# Redesigning a Minibinder Against a GIY-YIG Domain-Containing Protein

The target is a GIY-YIG domain-containing protein from an Acidobacteriota bacterium.

Target sequence: MNLYYVYVLASLRRILYIGITGDLEKRLAYHRSFENQNAFTSRYGITRLVYVEEFTDPNQAIAREKQLKGWRRAKKVRLIEQTNRDWLDLAPPTHTVPSPSASQGSTSGSG

Starting binder design: MAKRFLAKATDGDETKVLDVILDGDTVYVRDVNNPDSDRFHQLDAELDEGKSDEEAVFTVMTDLISDVMPNPTVTIEELN

Backbone model:
């Protein structure tokens, strides 16, 4: 079964970018690469996954991406906040484990 | 009718130059200094009603740049 994703990235100031992919993990890594200065979203910090929808039909995913890109911002914001009121990164690199704030972000990168 | 702007941000020695299209409520942006990108990227940011188009572009570009440039000075020039 192939899965397709329509996703929304946000910067810290909540500038939004809408994308579509068949491999969300690979696509997020592309958006988050410091060494890849060619990706606009990476260069401008639009890297927090704030919303995602999953599809089994790529034509439905394509249609949904086009629909979301045509919405006014207020409607996109309402959609995001229905499931992610606090605008959390839904796929943080190391933040999904309950941790007593010992380290922030990439401090375990040496392993 | 779409309008074009050039946004320039400086912070000491660092400069970013952005080519901007404002089309209704939608902002499209291209980083002039990105050597592999001819493409405009659609962004969605807060556009306040009651602001001029230049003020709206200034706000969006300042928001975009402020996440990656700590103390930017931003200028906007409308193009024909």
């Amino acid at each position: 079964m192939n899965l397709y994703y329509v996703y929304v990235l946000a910067s810290l100031r909540r500038i939004l970018y809408i994308g579509i992919t068949g491999d969300l993990e690979k696509r997020l890594a592309y958006h988050r690469s410091f060494e890849n200065q060619n990706a606009f979203t990476s260069r401008y910090g639009i890297t927090r996954l704030v919303y995602v929808e999953e599809f089994t039909d790529p034509n439905q995913a394509i249609a949904r991406e086009k629909q979301l890109k045509g919405w006014r911002r207020a409607k996109k914001v309402r959609l995001i906040e229905q499931t992610n009121r606090d605008w959390l990164d839904l796929a943080p690199p190391t933040h999904t484990v309950p941790s007593p704030s010992a380290s922030q972000g990439s401090t375990s990168g040496s392993g | 009718m779409a309008k074009r702007f050039l946004a320039k941000a400086t912070d000491g020695d660092e400069t970013k130059v952005l080519d901007v299209i404002l089309d209704g409520d939608t902002v499209y942006v291209r980083d002039v200094n990105n050597p592999d990108s001819d493409r405009f990227h659609q962004l969605d940011a807060e556009l306040d009603e009651g602001k001029s188009d230049e003020e709206a572009v200034f706000t969006v570009m300042t928001d975009l740049i402020s996440d990656v440039m700590p103390n930017p000075t931003v200028t906007i020039e409308e193009l024909n």

Structures and outcomes alike were computed with a prediction model, not measured, and real binding may differ.

## 1. L18K

The first design carried one mutation on the binder's second strand, L18K. It was a poorer predicted binder than the starting design, which remained the incumbent. Leu18 had packed against the target's Tyr44. The model placed no reliable interface for the lysine version, so its new contacts cannot be read. A likely reason is that a charged amine is a poor substitute for a greasy side chain against an aromatic ring.

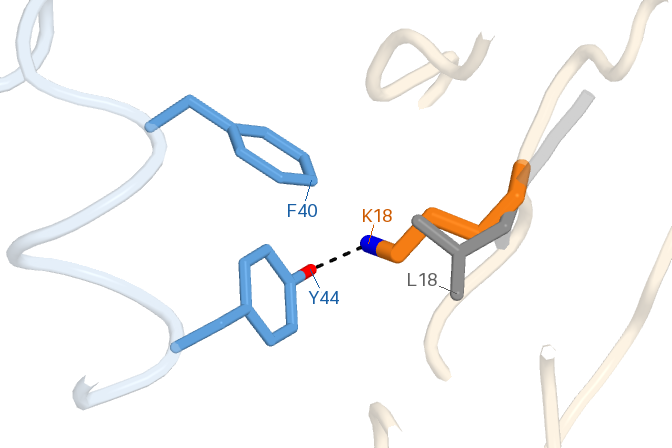
L18K beside the target's Phe40 and Tyr44, with the old side chain in gray, the new one in orange and the target's residues in blue. In every panel, a dashed line is a polar contact in that particular model; the description keeps to bonds found in a majority of the models.

## 2. I65D

Next came I65D, on the binder's helix. The mutation was predicted to be deleterious, and the incumbent stayed. Ile65 had made only marginal contact with the target's Tyr44, so little direct packing was at stake. The aspartate version gave no dependable pose, and the contacts alone do not explain the drop. Swapping a hydrophobic residue for a charged one may have disturbed the binder itself.

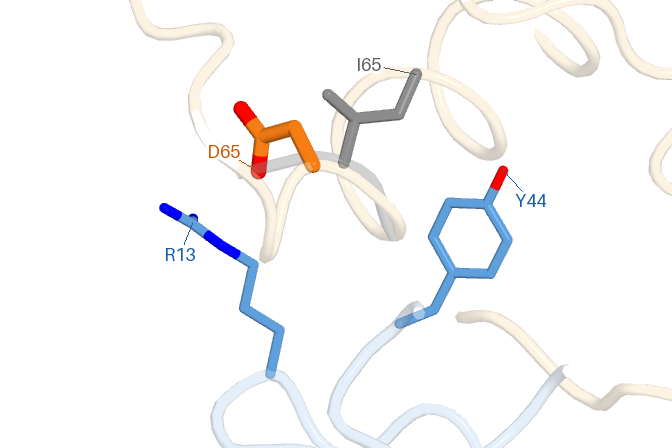
I65D near the target's Arg13 and Tyr44.

## 3. S66D

One helix position further along, the mutation was S66D. By the model it was neutral, so the incumbent was kept. Ser66 had only grazed the target's Arg13, whereas Asp66 packed against that arginine and formed a salt bridge with it. The extra charge pair may have added little because the neighboring binder residue, Asp67, already made a salt bridge with Arg13.

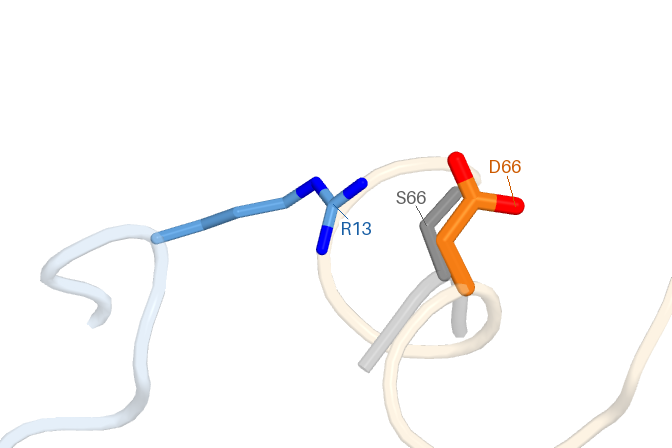
S66D facing the target's Arg13.

## 4. D31Q + L64F

This design combined D31Q, on the binder's third strand, with L64F, on its helix. The modelled interface deteriorated, and the pair was dropped. Asp31 had formed a salt bridge with the target's Arg43 and a hydrogen bond to Tyr44, while Leu64 had packed on Ile15 and Tyr44. Neither replacement could be placed with confidence. Glutamine has no charge to offer Arg43, and phenylalanine is bulkier than leucine, but the two effects cannot be separated.

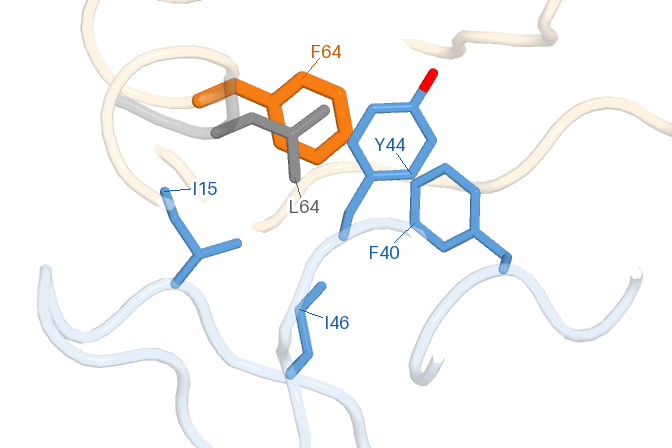
L64F among the target's Ile15, Phe40, Tyr44 and Ile46.

## 5. D25H + L43I

Two mutations arrived together again: D25H in a binder loop and L43I on the fourth strand. The design was a much better predicted binder and became the new incumbent. Asp25 had formed a salt bridge with the target's Arg72; His25 instead packed on Arg72 and hydrogen-bonded to the backbone of Gly70. Ile43 kept the leucine's packing on Ile15 and Phe40. Since the two were never tested apart, neither can claim the gain.

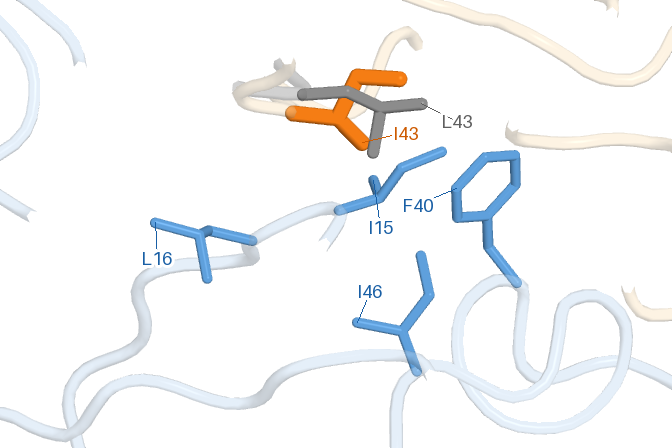
L43I against the target's Ile15, Leu16, Phe40 and Ile46.

## 6. H41F

H41F, also on the fourth strand, was tried on the new incumbent. The modelled interaction got weaker, and His41 was retained. The histidine had packed on the target's Phe40. Phe41 touched more of the target, reaching Tyr17, Phe40, Thr41 and Ile46, yet the binder's Asp44 lost its backbone hydrogen bonds to Leu16 and Arg73 and its salt bridge with Arg73. Perhaps the bulkier ring gained its packing at the expense of the strand's alignment.

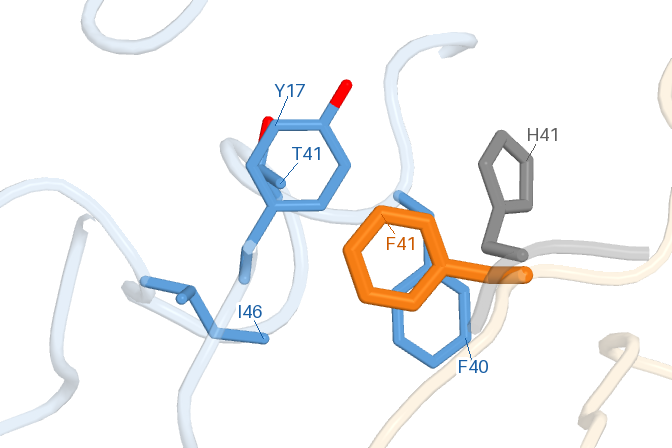
H41F surrounded by the target's Tyr17, Phe40, Thr41 and Ile46.

## 7. H41E

The same position was then given a negative charge, H41E. The modelled interface improved, and this design became the incumbent. Glu41 still packed on the target's Phe40, as His41 had, and the binder's Asn34 gained a hydrogen bond to the backbone of Asn38. The direct contacts hardly changed, so they account for little of the gain; a negative charge may simply suit a target surface rich in arginine and lysine.

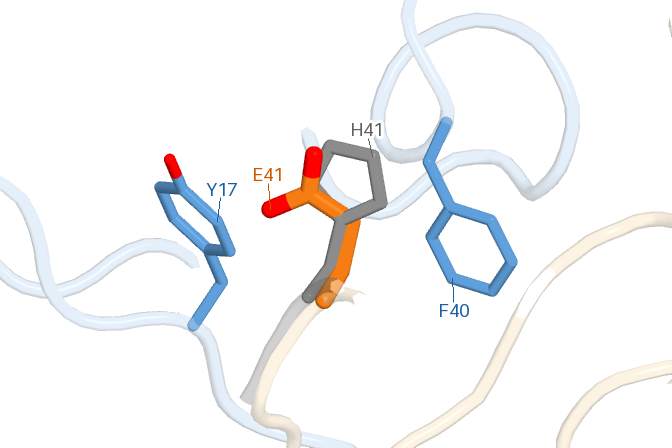
H41E beside the target's Tyr17 and Phe40.

## 8. D36G

D36G removed a side chain from a binder loop. The model called it neutral, and the incumbent was left unchanged. Asp36 had hydrogen-bonded to the target's Asn38 and packed on it, while Gly36 made only slight contact there. Losing a hydrogen bond at no predicted cost suggests that this polar contact contributed little.

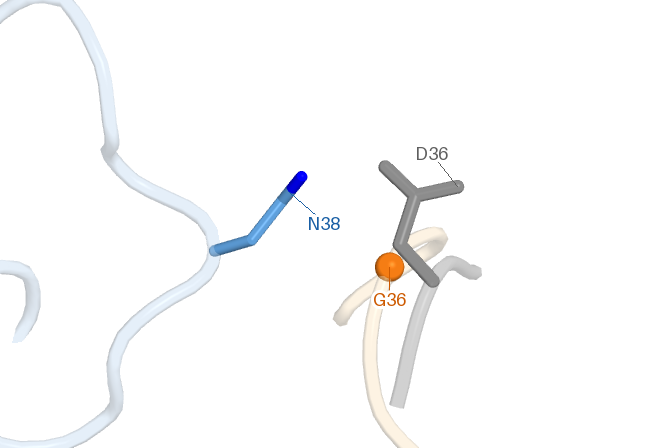
D36G next to the target's Asn38.

## 9. E41Q

E41Q kept nearly the same size and shape at position 41 but took away the charge. It was less likely to bind, by the model, and Glu41 stayed. Gln41 packed on the target's Phe40 just as the glutamate had, but the binder's Asn34 lost its hydrogen bond to the backbone of Asn38. With the packing preserved, the negative charge itself looks like the useful feature.

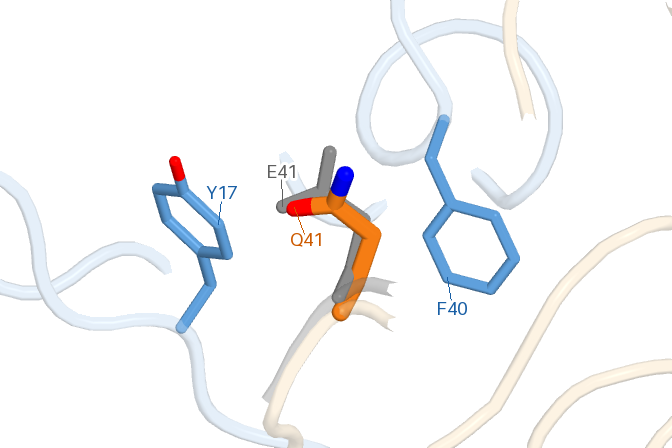
E41Q beside the target's Tyr17 and Phe40.

## 10. I43Y

On the fourth strand, I43Y replaced a compact aliphatic residue with a large aromatic one. The mutation was predicted to be strongly deleterious, and the incumbent kept Ile43. That isoleucine had packed on the target's Ile15. No trustworthy pose emerged for the tyrosine version, which fits the idea that the space here is too small for a bulky ring.

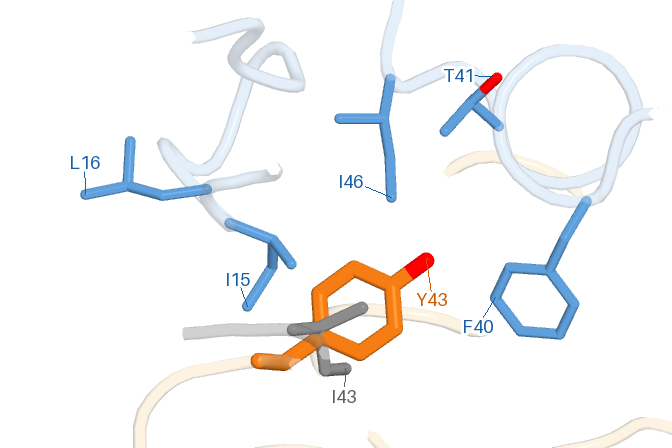
I43Y near the target's Ile15, Leu16, Phe40, Thr41 and Ile46.

## 11. Q42D

The neighboring mutation was Q42D. The modelled interface deteriorated badly, and Gln42 was kept. Gln42 had packed on the target's Lys69 and hydrogen-bonded to its backbone. Asp42 gained a salt bridge with the Lys69 side chain but lost that backbone hydrogen bond, and the binder's Glu46 lost its salt bridge with Arg73. Apparently the new charge pair did not make up for the shorter side chain's lost contact.

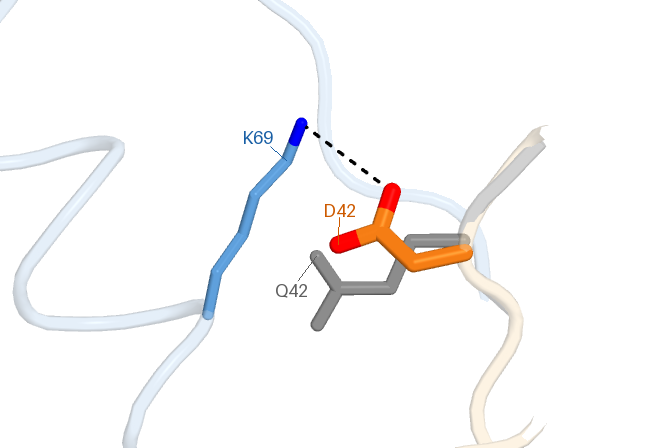
Q42D at the target's Lys69.

## 12. H25F + E41Q

This design joined H25F, in the loop, to E41Q, the strand mutation already seen in trial 9. It was a poorer predicted binder, and neither change was carried forward. His25 had packed on the target's Arg72; Phe25 spread over Gly70, Trp71 and Arg72. Gln41 kept its packing on Phe40, but Asn34's hydrogen bond to the backbone of Asn38 was lost again. Because E41Q was harmful alone, the result says little about Phe25.

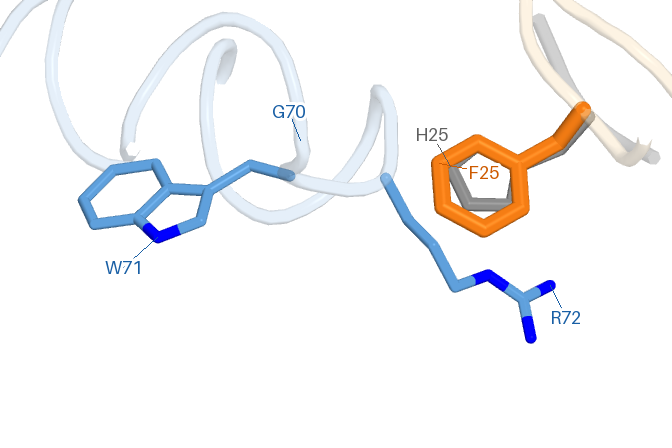
H25F over the target's Gly70, Trp71 and Arg72.

## 13. S66A

S66A returned to the helix, trimming serine to alanine. The modelled interaction was essentially unchanged, and the incumbent stood. Ser66 had packed on the target's Arg13, and Ala66 did the same. Together with the neutral S66D, this suggests that the side chain at position 66 matters little.

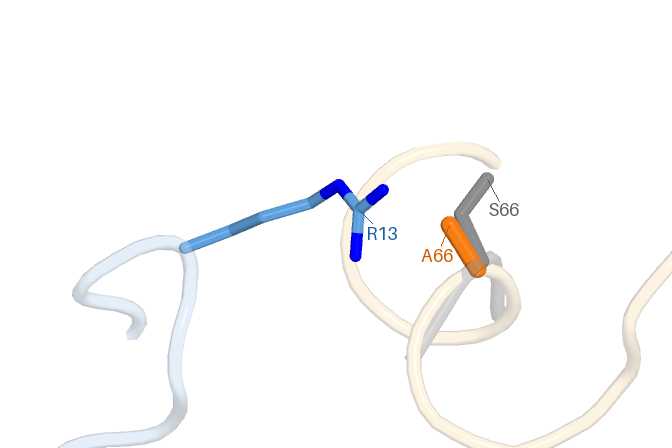
S66A beside the target's Arg13.

## 14. K16L

On the second strand, K16L exchanged a charged residue for a greasy one. The mutation was predicted to be deleterious, so Lys16 was retained. Lys16 had packed on the target's Tyr44 despite sitting near the like-charged Arg43; Leu16 of the binder made only slight contact with either. The lysine's longer chain probably covered the tyrosine better, which outweighed any relief from repulsion.

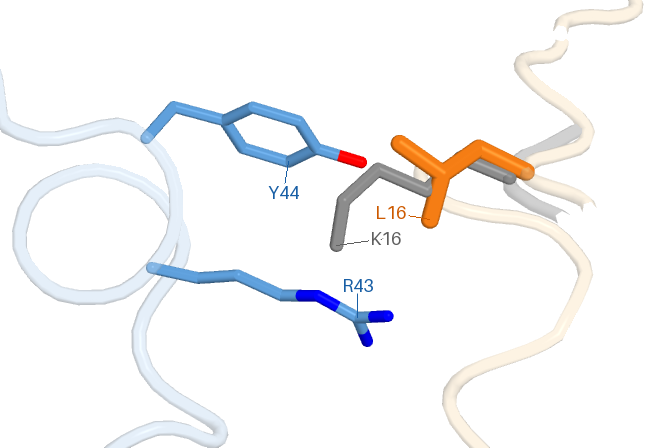
K16L near the target's Arg43 and Tyr44.

## 15. S37M + V68L

Two mutations were made at once, S37M in a loop and V68L on the helix. The design was far less likely to bind, by the model, and was set aside. Ser37 had made only faint contact with the target's Asn38, while Val68 had packed on Tyr44. Neither new side chain had a reliable pose. Both were larger than the originals, so crowding is possible, but the blame cannot be assigned.

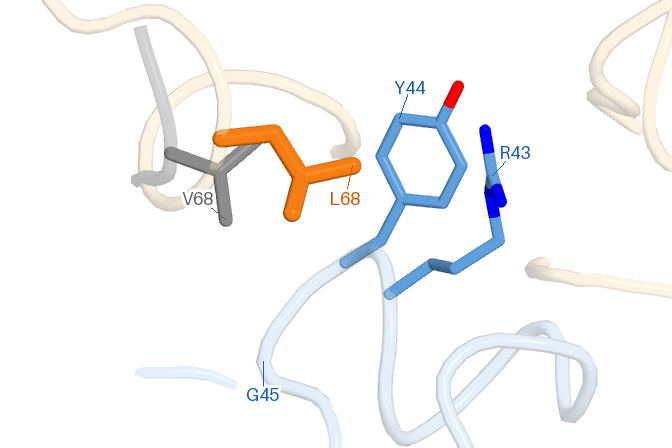
V68L laid onto the earlier design's pose, near the target's Arg43, Tyr44 and Gly45.

## 16. A45G

A45G removed a single methyl group from a binder loop. It was predicted to be beneficial, and the design became the incumbent. Ala45 had made marginal contact with the target's Ile15 and Arg73, and Gly45 did the same. The contacts therefore do not explain the improvement; glycine's greater backbone freedom may have helped the loop settle.

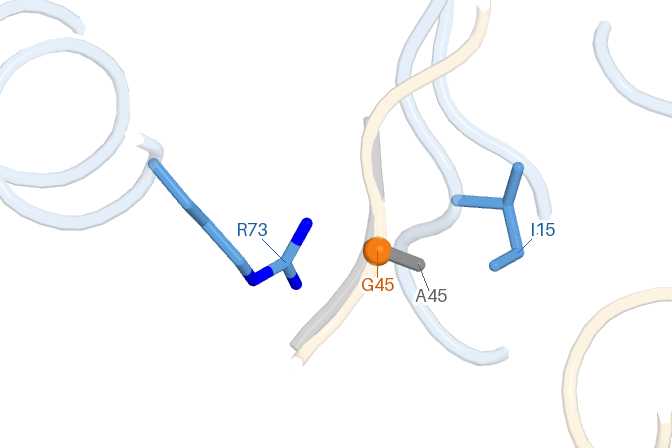
A45G near the target's Ile15 and Arg73.

## 17. D36G

D36G was tested once more, now with Gly45 in place. Again the model saw no meaningful difference, and Asp36 stayed. Its hydrogen bond to the target's Asn38 gave way to slight contact from Gly36, supporting the earlier reading that this interaction is dispensable.

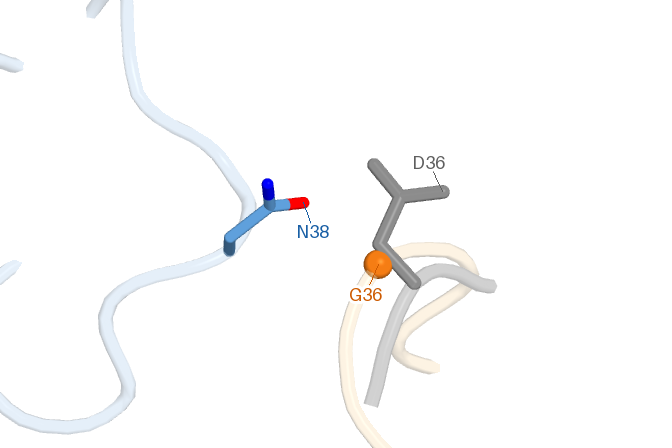
D36G next to the target's Asn38.

## The final design

The overall best was the design from trial 16, carrying D25H + L43I + H41E + A45G. It was a much better predicted binder than the starting design, with a confidently modelled interface.

Final binder sequence: MAKRFLAKATDGDETKVLDVILDGHTVYVRDVNNPDSDRFEQIDGELDEGKSDEEAVFTVMTDLISDVMPNPTVTIEELN

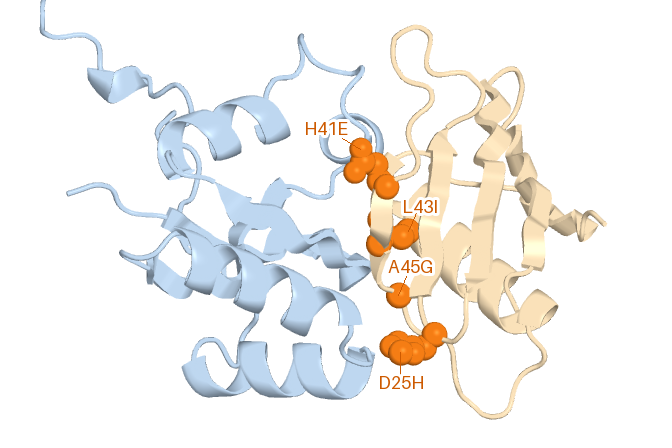
The whole final complex, with the target in pale blue, the binder in pale orange and the side chains that differ from the start as orange spheres.

## What this target wants from a binder

The predictions favor a binder that covers the target's hydrophobic patch of Ile15, Phe40 and Tyr44 while offering negative charge to the basic residues around it. On the binder, position 18 favors leucine over lysine, and position 16 favors a long lysine over leucine. Position 43 suits a compact aliphatic residue; tyrosine should be avoided. Leu64 and Val68 also pack on this patch, but their replacements were tested only alongside other mutations, so their individual importance remains uncertain.

Position 41 favors glutamate over histidine, glutamine or phenylalanine, and position 42 favors glutamine over aspartate. More contact or an added salt bridge was no guarantee of a better prediction. Asp44, Asp67 and Asp31 make charged contacts with the target's arginines and are sensible to keep, though the first two were never mutated and Asp31 was changed only in a pair. His25 belongs to a successful pair, so its own share is unknown. Glycine is favored at position 45, while positions 36 and 66 tolerated the changes tried and leave room for other design needs.